Designing an antibody Fv against a YCII-related protein

A methionine on a helical face marks this site on a bacterial YCII-related domain-containing protein, with leucines and charged side chains around it and loops alongside. All structures and binding effects here are computer predictions, not measurements.

Target sequence: MSGFYAIITHDKPGATATRMEKLKEHLSHIEAGLDRLAVAGPLRDAQGNFTGSLLVVKAESEADARALLEQDPYYKAQIWSDIEIRAFNAAAGDWVGGKSW

Starting Fv: VH: DVQLQESGPSLVKPSQTLSLTCSVTGDSVSSYLRSWIRKFPGNRLEYMGYVNSDDTTYYNPSLKSRISITRDTSKNQYYLDLNSVTTEDTATYYCANENFDYWGQGTLVTVSA VL: DIVLTQSPATLSVTPGNSVSLSCRASQSVYFYLHWYQQKSHESPRLLIKYANELQSGIPSRFRGRGRGTRFRLSINSVETEDFGMYFCQQVVDIPLTFGGGTKLEIK

Folding the sequences together gives this model.
Amino acid sequence: MSGFYAIITHDKPGATATRMEKLKEHLSHIEAGLDRLAVAGPLRDAQGNFTGSLLVVKAESEADARALLEQDPYYKAQIWSDIEIRAFNAAAGDWVGGKSW
Amino acid sequence: DVQLQESGPSLVKPSQTLSLTCSVTGDSVSSYLRSWIRKFPGNRLEYMGYVNSDDTTYYNPSLKSRISITRDTSKNQYYLDLNSVTTEDTATYYCANENFDYWGQGTLVTVSA
Amino acid sequence: DIVLTQSPATLSVTPGNSVSLSCRASQSVYFYLHWYQQKSHESPRLLIKYANELQSGIPSRFRGRGRGTRFRLSINSVETEDFGMYFCQQVVDIPLTFGGGTKLEIK
């Protein structure tokens, strides 16, 4: 059964250099898979530094969501120290058409 | 507050090595990517390269193998070495932090015989 | 290398009037474009990050817009302290590159 999965990734120390080096490849990957993305973008700390990424993907399972992430040039470049994946219900919000009730 | 300050000679002879220091306060050189940028006469800016928090480096191909960027975390400084300079290397040299929101005041280096 | 072309090279304006400065990229930089102001004998000052993010301490009369290959910096009601050079910078691909600048001067 297809559903949404929320993915939070956490950058390793020093990931900024690799993010700069791989940004075009990463953006091409995102564009190619846009039909499987509800939202994607970098997370930032209070100083504006990148600390990770948030993705919400359409997937058949957690394993399928992980397989999508593993195609990302950032994943292949090993910029992330930790990856959290959870099933996600898009119950409400401006980006999801208001409310589901 | 983060502050960066360039220091080094203002005059370098052709074929010598240009060596500059960026001193950082309010921030640790060990934590973030650090950049060098230069501005030529005529307002052309060139990104020279960086040293990352894990000591990996990037150098603009336009500088070929002439450039080296290093750091000393115990002094909270990072350095630019540019070998075999010519008069074409006359410029104002800046250090800048990872987000480009803090720059040094700049130091003019003239390459002249 | 991604080439950024700024126009006009010089823009003369009477204080109180509004202006728009152009930056065109040779290929898409998405929204990864920054704007800087540089006055005589000063370091570049970051005004706008990522096409439209106004930096802390920068007056709200500055506004960035655009994406892809075409970007603009607008200054509403130019003040005398706004005169100087303006540069765009792309941060999507290394080497990072800058535009040639627009000089904003008093008319």
């Amino acid at each position: 059964m297809s559903g949404f999965y929320a993915i939070i990734t956490h950058d390793k120390p020093g990931a900024t250099a690799t993010r700069m080096e791989k940004l075009k490849e990463h953006l091409s990957h995102i564009e190619a898979g846009l039909d499987r993305l509800a939202v994607a973008g970098p997370l930032r700390d209070a100083q504006g530094n990148f600390t990770g990424s948030l993705l919400v993907v359409k997937a058949e399972s957690e394993a399928d969501a992980r397989a999508l992430l593993e195609q990302d040039p950032y994943y292949k470049a090993q910029i992330w120290s930790d990856i959290e994946i959870r099933a996600f219900n898009a119950a409400a919000g401006d980006w999801v058409g208001g409310k589901s009730w | 507050d983060v502050q960066l300050q360039e220091s080094g000679p203002s005059l370098v002879k052709p074929s010598q090595t240009l060596s500059l220091t960026c001193s950082v306060t309010g921030d640790s050189v060990s934590s973030y990517l650090r950049s060098w940028i230069r501005k030529f006469p005529g307002n052309r800016l060139e990104y020279m390269g960086y040293v990352n928090s894990d000591d990996t480096t990037y150098y603009n191909p336009s500088l070929k193998s002439r450039i080296s960027i290093t750091r000393d975390t115990s002094k909270n400084q990072y350095y630019l070495d540019l070998n075999s300079v010519t008069t074409e290397d006359t410029a104002t040299y800046y250090c800048a932090n990872e987000n480009f929101d803090y720059w040094g005041q700049g130091t003019l280096v003239t390459v002249s015989a | 290398d991604i080439v950024l072309t700024q126009s006009p090279a010089t823009l003369s304006v009477t204080p109180g009037n509004s202006v728009s400065l152009s930056c065109r990229a040779s290929q898409s930089v998405y929204f990864y474009l920054h704007w800087y102001q540089q006055k005589s004998h000063e370091s570049p000052r970051l005004l706008i990050k990522y096409a439209n993010e106004l930096q802390s301490g920068i007056p709200s009369r500055f506004r960035g817009r655009g994406r892809g290959t075409r970007f603009r910096l607008s200054i509403n009601s130019v003040e005398t302290e706004d005169f100087g050079m303006y540069f765009c910078q792309q941060v999507v691909d290394i080497p990072l590159t800058f535009g040639g600048g627009t000089k904003l001067e008093i008319k």

Numbering is sequential along each chain, not by an antibody scheme. Binder residues are marked heavy-chain or light-chain, and unmarked residues belong to the target. Each mutant is made from, and compared with, the best design so far, called the incumbent.

Q: Does heavy-chain E98I with light-chain V92I/L96F affect how the Fv binds the target?

A: It seems to: predicted binding weakens. In CDR-H3, heavy-chain Glu98 hydrogen-bonds to Thr16, which isoleucine cannot do, and the new side chain lies against Met20 instead. In CDR-L3, light-chain Ile92 extends its contact from Leu23 to Lys24 and Leu27, and light-chain Phe96 stays on Met20, but light-chain Ile94 loses that methionine. The added packing may not repay the lost polar anchor.

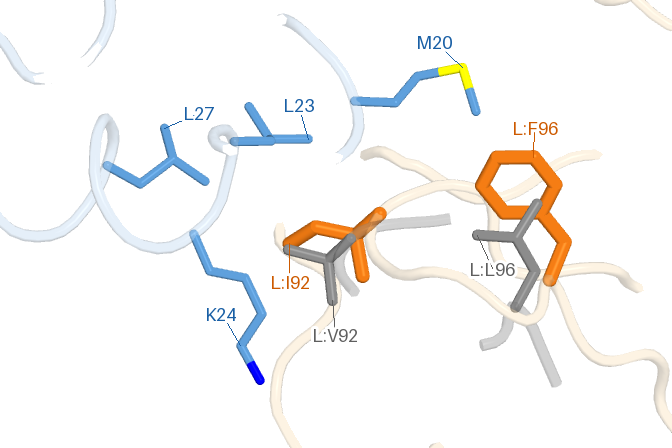
Light-chain V92I/L96F beside Met20, Leu23, Lys24 and Leu27, with old side chains gray, new ones orange and target residues blue. Only one of the repeated predictions is pictured each time, with dashes for its possible hydrogen bonds; the description keeps to bonds found in a majority of the models.

Q: Is the mutant combining heavy-chain E98W and light-chain Y32L/I94D worse at binding than the incumbent?

A: Yes, it is predicted to be far worse, and no reliable binding pose emerges. In the incumbent, heavy-chain Glu98 holds Thr16, light-chain Tyr32 in CDR-L1 covers Leu23 and Leu27, and light-chain Ile94 rests on Met20 and Glu21. Tryptophan could crowd the first spot, leucine underfill the second and aspartate repel Glu21, but these possibilities cannot be separated.

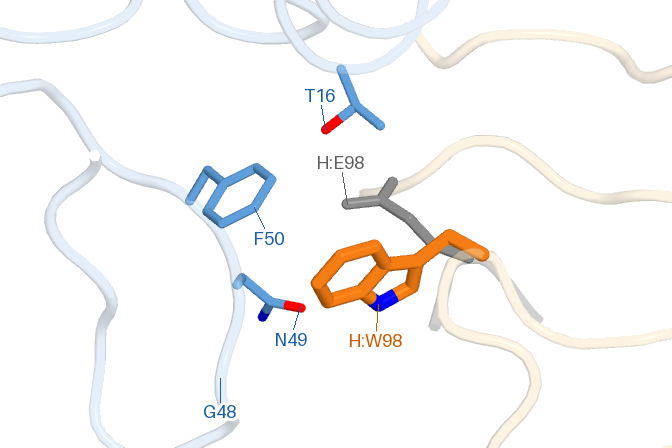
Heavy-chain E98W, laid onto the incumbent's pose, near Thr16, Gly48, Asn49 and Phe50.

Q: Does heavy-chain N52Y with light-chain Y30W/D93N sacrifice binding strength?

A: Yes, a great deal of predicted strength is lost. In CDR-H2, heavy-chain Tyr52 keeps the asparagine's hydrogen bond to the Gly14 backbone and adds packing. Light-chain Trp30 in CDR-L1 also touches more of the target, yet lacks the tyrosine's hydrogen bond to Glu31. Neutral light-chain Asn93 in CDR-L3 still meets Lys24 but forms no salt bridge. Those polar losses probably outweigh the extra contact.

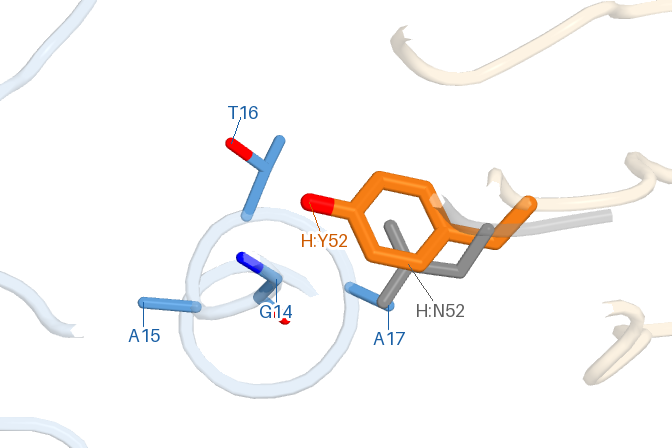
Heavy-chain N52Y beside Gly14, Ala15, Thr16 and Ala17.

Q: Where does heavy-chain Y32N/Y50S stand relative to the incumbent in binding the target?

A: It is predicted to fall behind. Heavy-chain Tyr32 in CDR-H1 only grazes Asn49, whereas heavy-chain Tyr50 in CDR-H2 covers Ala17 and Met20. Neither replacement keeps a stable contact. The Fv shifts, bringing heavy-chain Tyr58 onto Ala17 and Glu21 while light-chain hydrogen bonds to Lys24 and Glu31 break. Serine is probably too small to stand in for the ring.

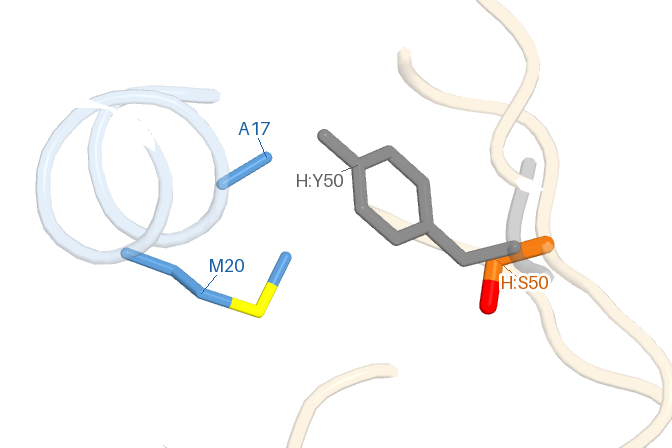
Heavy-chain Y50S beside Ala17 and Met20.

Q: Does pairing heavy-chain N99S with light-chain Y30F change binding?

A: Apparently so: modelled binding weakens. Heavy-chain Asn99 in CDR-H3 hydrogen-bonds to Asn49, which the shorter serine scarcely reaches. Light-chain Phe30 stays on Leu27 but, lacking a hydroxyl, lets go of Glu31. Either lost hydrogen bond could account for the decline.

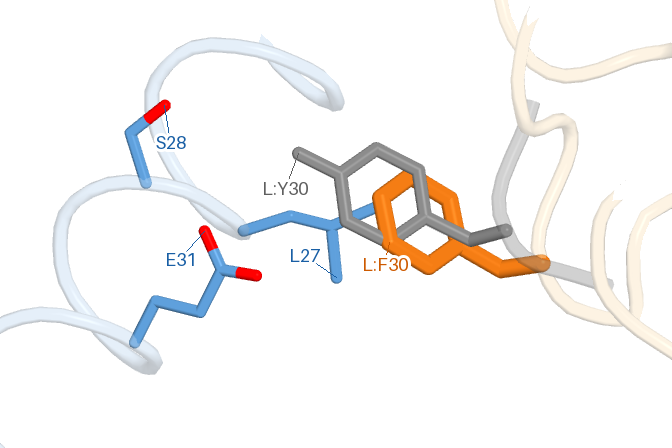
Light-chain Y30F beside Leu27, Ser28 and Glu31.

Q: Does the heavy-chain Y50R, light-chain L96F mutant bind worse than the incumbent?

A: Yes, much worse by prediction. Heavy-chain Arg50 keeps Met20 but gives up Ala17, while light-chain Phe96 meets Met20 as the leucine does. Elsewhere, the hydrogen bonds to Gly14 and Lys24 disappear, and light-chain Ile94 leaves Met20, as in the earlier mutant with this phenylalanine. Charge and extra bulk around the nonpolar methionine plausibly disturb the fit.

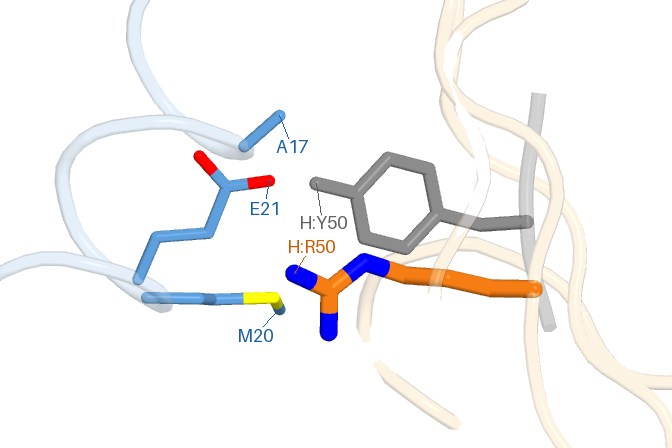
Heavy-chain Y50R beside Ala17, Met20 and Glu21.

Q: Does heavy-chain Y32H with light-chain Y50L/I94V cost binding strength?

A: Yes, predicted strength drops. Heavy-chain His32 brushes Asn49 much as tyrosine does. Light-chain Tyr50 in CDR-L2 lies against Arg44 and Phe50, natural partners for an aromatic ring, whereas leucine only skims Arg44. Light-chain Val94 loses Glu21 and hardly reaches Met20. Both smaller light-chain residues seem to leave surface uncovered.

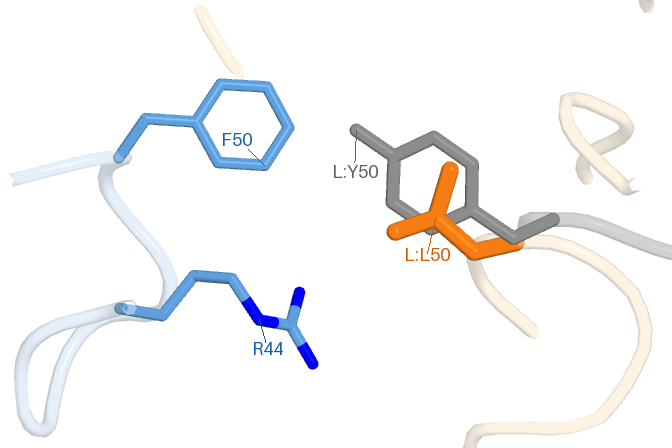
Light-chain Y50L beside Arg44 and Phe50.

Q: How does heavy-chain N52T with light-chain Y30N compare with the incumbent?

A: It trails in predicted binding. Heavy-chain Thr52 loses the hydrogen bond to Gly14 and just grazes Ala17. Light-chain Asn30 loses Glu31 and retains only a faint touch on Leu27. The light chain gains packing on Pro42, Arg44 and Phe50 but loses contacts with Met20, Glu21 and Lys24. Both replacements are polar, which suggests that reach and shape matter too.

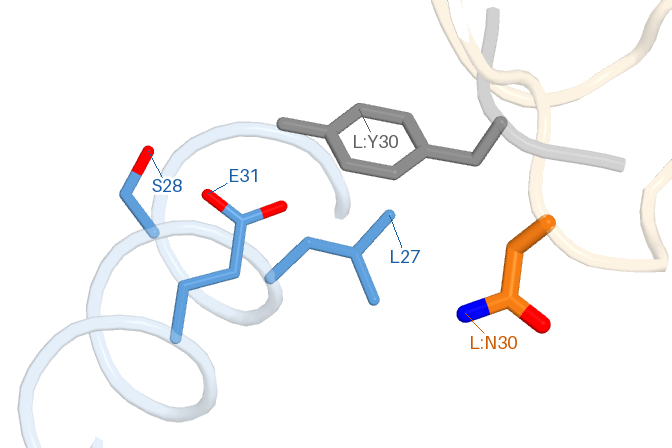
Light-chain Y30N beside Leu27, Ser28 and Glu31.

Q: Is binding affected by heavy-chain E98L with light-chain V91W/V92L?

A: It appears so: predicted binding weakens sharply, with no dependable pose. Leucine cannot reproduce the hydrogen bond from heavy-chain Glu98 to Thr16. In CDR-L3, light-chain Val91 grazes Leu23 and light-chain Val92 sits against it, so enlarging both may overfill the space beside the helix.

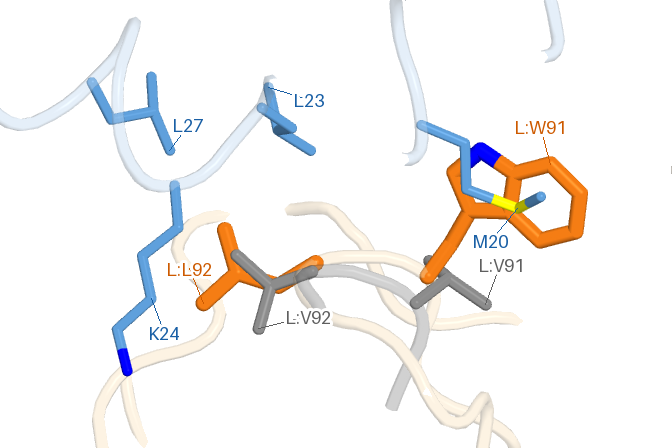
Light-chain V91W/V92L beside Met20, Leu23, Lys24 and Leu27.

Q: Is heavy-chain Y32N/Y50F/N52Y a poorer binder than the incumbent?

A: Yes, the prediction is poorer. Heavy-chain Phe50 preserves the packing on Ala17 and Met20, while heavy-chain Asn32 loses the light touch on Asn49. Heavy-chain Tyr52 hydrogen-bonds to Thr16 instead of Gly14 and leaves Ala17, and light-chain Ile94 slips off Met20. Heavy-chain Leu33 also loses Ala17, as in the previous N52Y mutant, hinting that the larger ring displaces its neighbor.

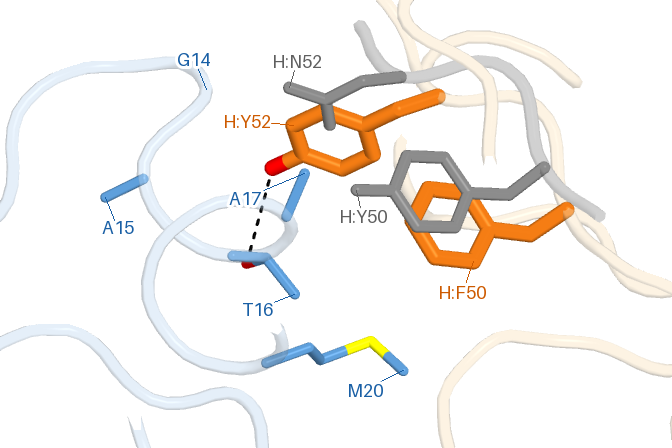
Heavy-chain Y50F/N52Y beside Gly14, Ala15, Thr16, Ala17 and Met20.

Q: Does heavy-chain Y32R/N52D give up binding strength?

A: No, predicted strength is about the same, and the incumbent stays. Heavy-chain Arg32 settles against Asn49 and forms a salt bridge with Asp45. Heavy-chain Asp52 moves the backbone hydrogen bond from Gly14 to Ala17, while heavy-chain Ser53 picks up Gly14. The new contacts bring no clear advantage, perhaps because charged groups must shed water to make them.

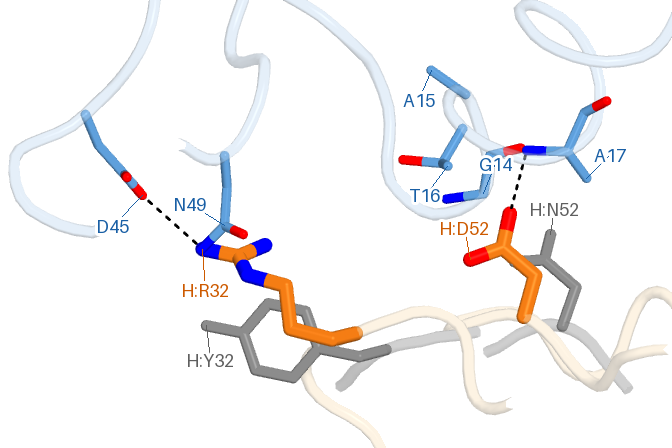
Heavy-chain Y32R/N52D with Gly14, Ala15, Thr16, Ala17, Asp45 and Asn49.

Q: Where does heavy-chain Y32A with light-chain D93Y stand against the incumbent?

A: It is predicted to be far behind, and its pose is uncertain. Heavy-chain Tyr32 offers only a glancing contact with Asn49, but light-chain Asp93 supplies the salt bridge to Lys24, which tyrosine cannot make. That charge is a likely loss, though alanine may also leave CDR-H1 less well supported.

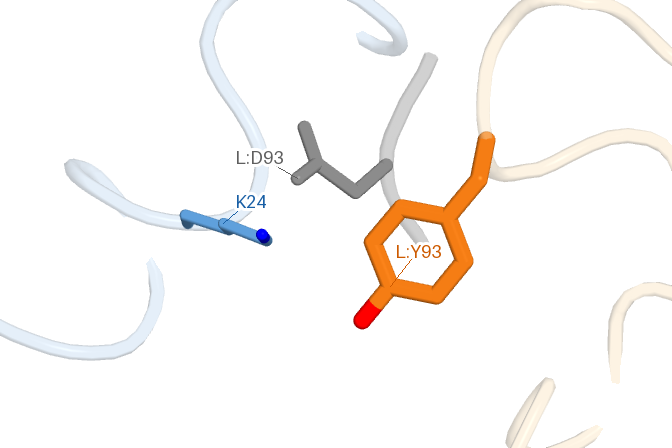
Light-chain D93Y beside Lys24.

Q: Does heavy-chain Y32G/N52M make a difference to binding?

A: It seems to: computed binding is much weaker, and no trustworthy pose is found. Methionine lacks the amide with which heavy-chain Asn52 holds the Gly14 backbone. Glycine removes the ring near Asn49 and may loosen CDR-H1. Either could contribute.

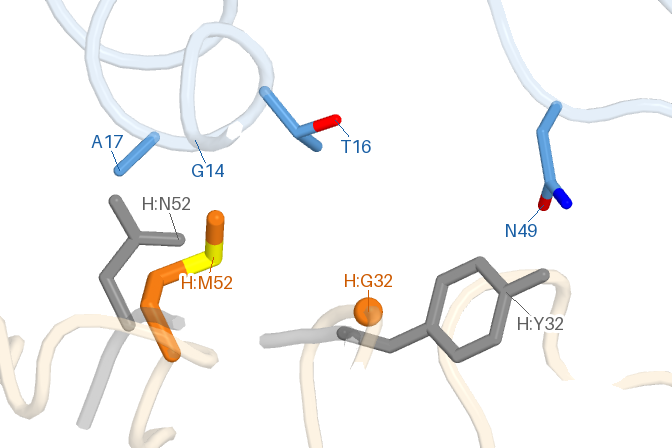
Heavy-chain Y32G/N52M with Gly14, Thr16, Ala17 and Asn49.

Q: Is heavy-chain Y32R/E98Q worse at binding than the incumbent?

A: No, it is predicted to be better, and it becomes the incumbent. Heavy-chain Arg32 turns a glancing touch on Asn49 into packing, here without the Asp45 salt bridge. Heavy-chain Gln98 still rests on Thr16 but hydrogen-bonds to Asn49 instead. A neutral amide of glutamate's size can both donate and accept hydrogen bonds, which may suit this loop. The mutations share the credit, since neither is tested alone.

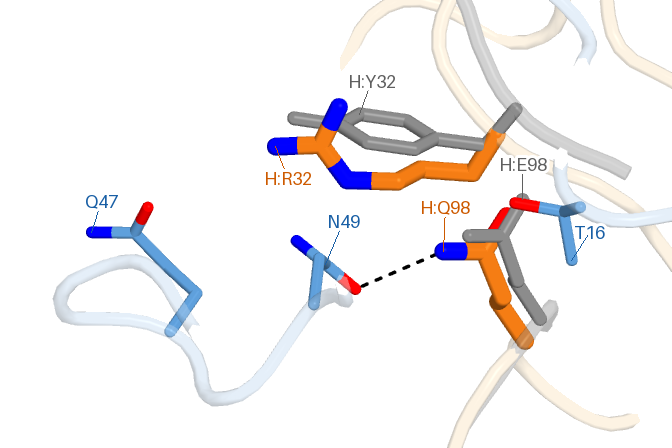
Heavy-chain Y32R/E98Q beside Thr16, Gln47 and Asn49.

Q: Does heavy-chain L33S/D54T with light-chain Y30D sacrifice binding strength?

A: Yes, the predicted loss is large, and no convincing pose remains. In the incumbent, heavy-chain Leu33 in CDR-H1 spans Thr16, Ala17 and Met20, a patch that serine is unlikely to cover. Heavy-chain Asp54 in CDR-H2 only brushes Gly14. Aspartate in place of light-chain Tyr30 removes the ring from Leu27 and probably sets a like charge near Glu31.

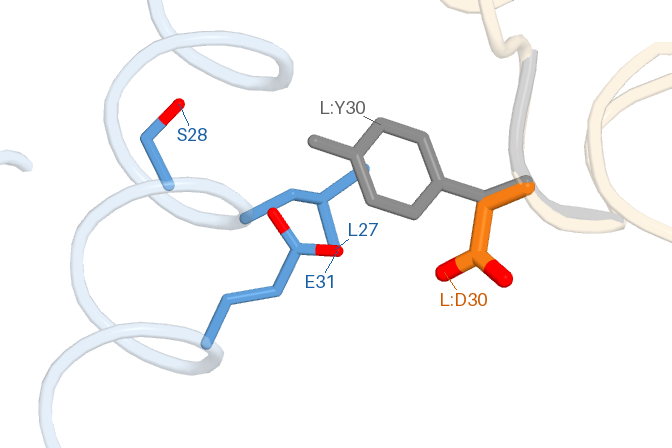
Light-chain Y30D, laid onto the incumbent's pose, near Leu27, Ser28 and Glu31.

Q: Where does heavy-chain S31L with light-chain V29A/F31Q stand relative to the incumbent?

A: It comes out ahead in predicted binding and takes over as incumbent. None of these CDR-H1 and CDR-L1 positions touches the target steadily before or after, so contacts do not explain the gain. An effect on loop shape is possible.

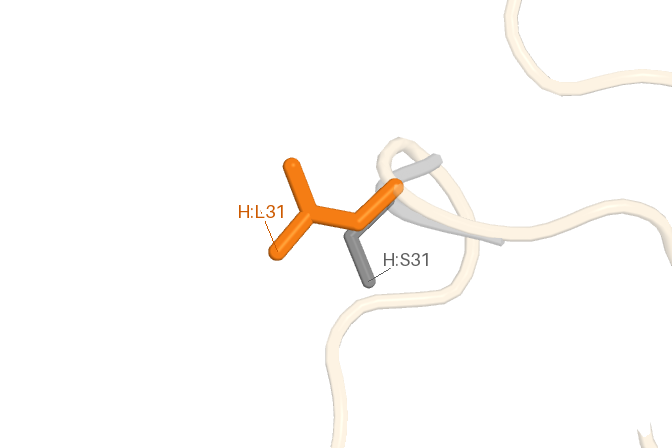
Heavy-chain S31L, with no target residue close enough to be drawn.

Q: Does heavy-chain D101N with light-chain Q55D affect binding?

A: It doesn't appear to: predicted binding is comparable, and the incumbent stays. Heavy-chain Asp101 in CDR-H3 grazes Gln47, and asparagine loses that touch. Light-chain position 55 in CDR-L2 makes no stable contact as glutamine or aspartate. Both seem peripheral.

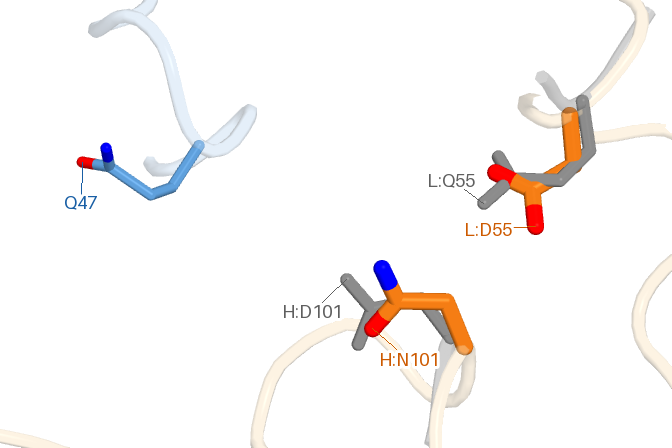
Heavy-chain D101N and light-chain Q55D, with Gln47.

The best design carries heavy-chain S31L/Y32R/E98Q and light-chain V29A/F31Q. It has a confidently modelled interface and is predicted to bind far better than the starting Fv.

Final Fv: VH: DVQLQESGPSLVKPSQTLSLTCSVTGDSVSLRLRSWIRKFPGNRLEYMGYVNSDDTTYYNPSLKSRISITRDTSKNQYYLDLNSVTTEDTATYYCANQNFDYWGQGTLVTVSA VL: DIVLTQSPATLSVTPGNSVSLSCRASQSAYQYLHWYQQKSHESPRLLIKYANELQSGIPSRFRGRGRGTRFRLSINSVETEDFGMYFCQQVVDIPLTFGGGTKLEIK

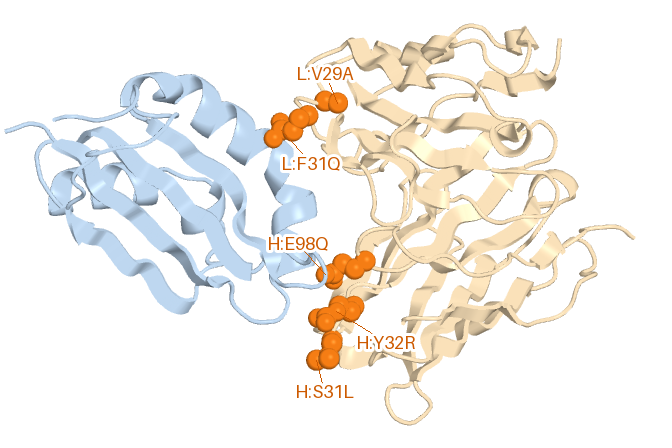
The final complex, with the target pale blue, the binder pale orange and side chains that differ from the start as orange spheres.

Because the mutations come in groups, preferences at single positions are inferences. The predictions favor well-fitted nonpolar cover for the helical face: heavy-chain Leu33 and Tyr50 over Ala17 and Met20, light-chain Leu96 on Met20, light-chain Ile94 against Glu21, and light-chain Val92 and Tyr32 along Leu23 and Leu27.

Around that core they favor matched polar partners. Light-chain Tyr30 offers a ring to Leu27 and a hydroxyl to Glu31, while light-chain Asp93 and Gln27 hold Lys24. Light-chain Tyr50 covers Arg44 and Phe50, with light-chain Glu53 answering the arginine's charge. Heavy-chain Asn52 provides a compact polar group for the Gly14 backbone, and heavy-chain Arg32, Gln98 and Asn99 gather around Asn49.

The predictions argue against shrinking the packing residues, adding bulk to CDR-L3, putting charge against Met20, making heavy-chain position 98 hydrophobic, or trading away the Lys24 salt bridge and the Glu31 hydrogen bond for more contact.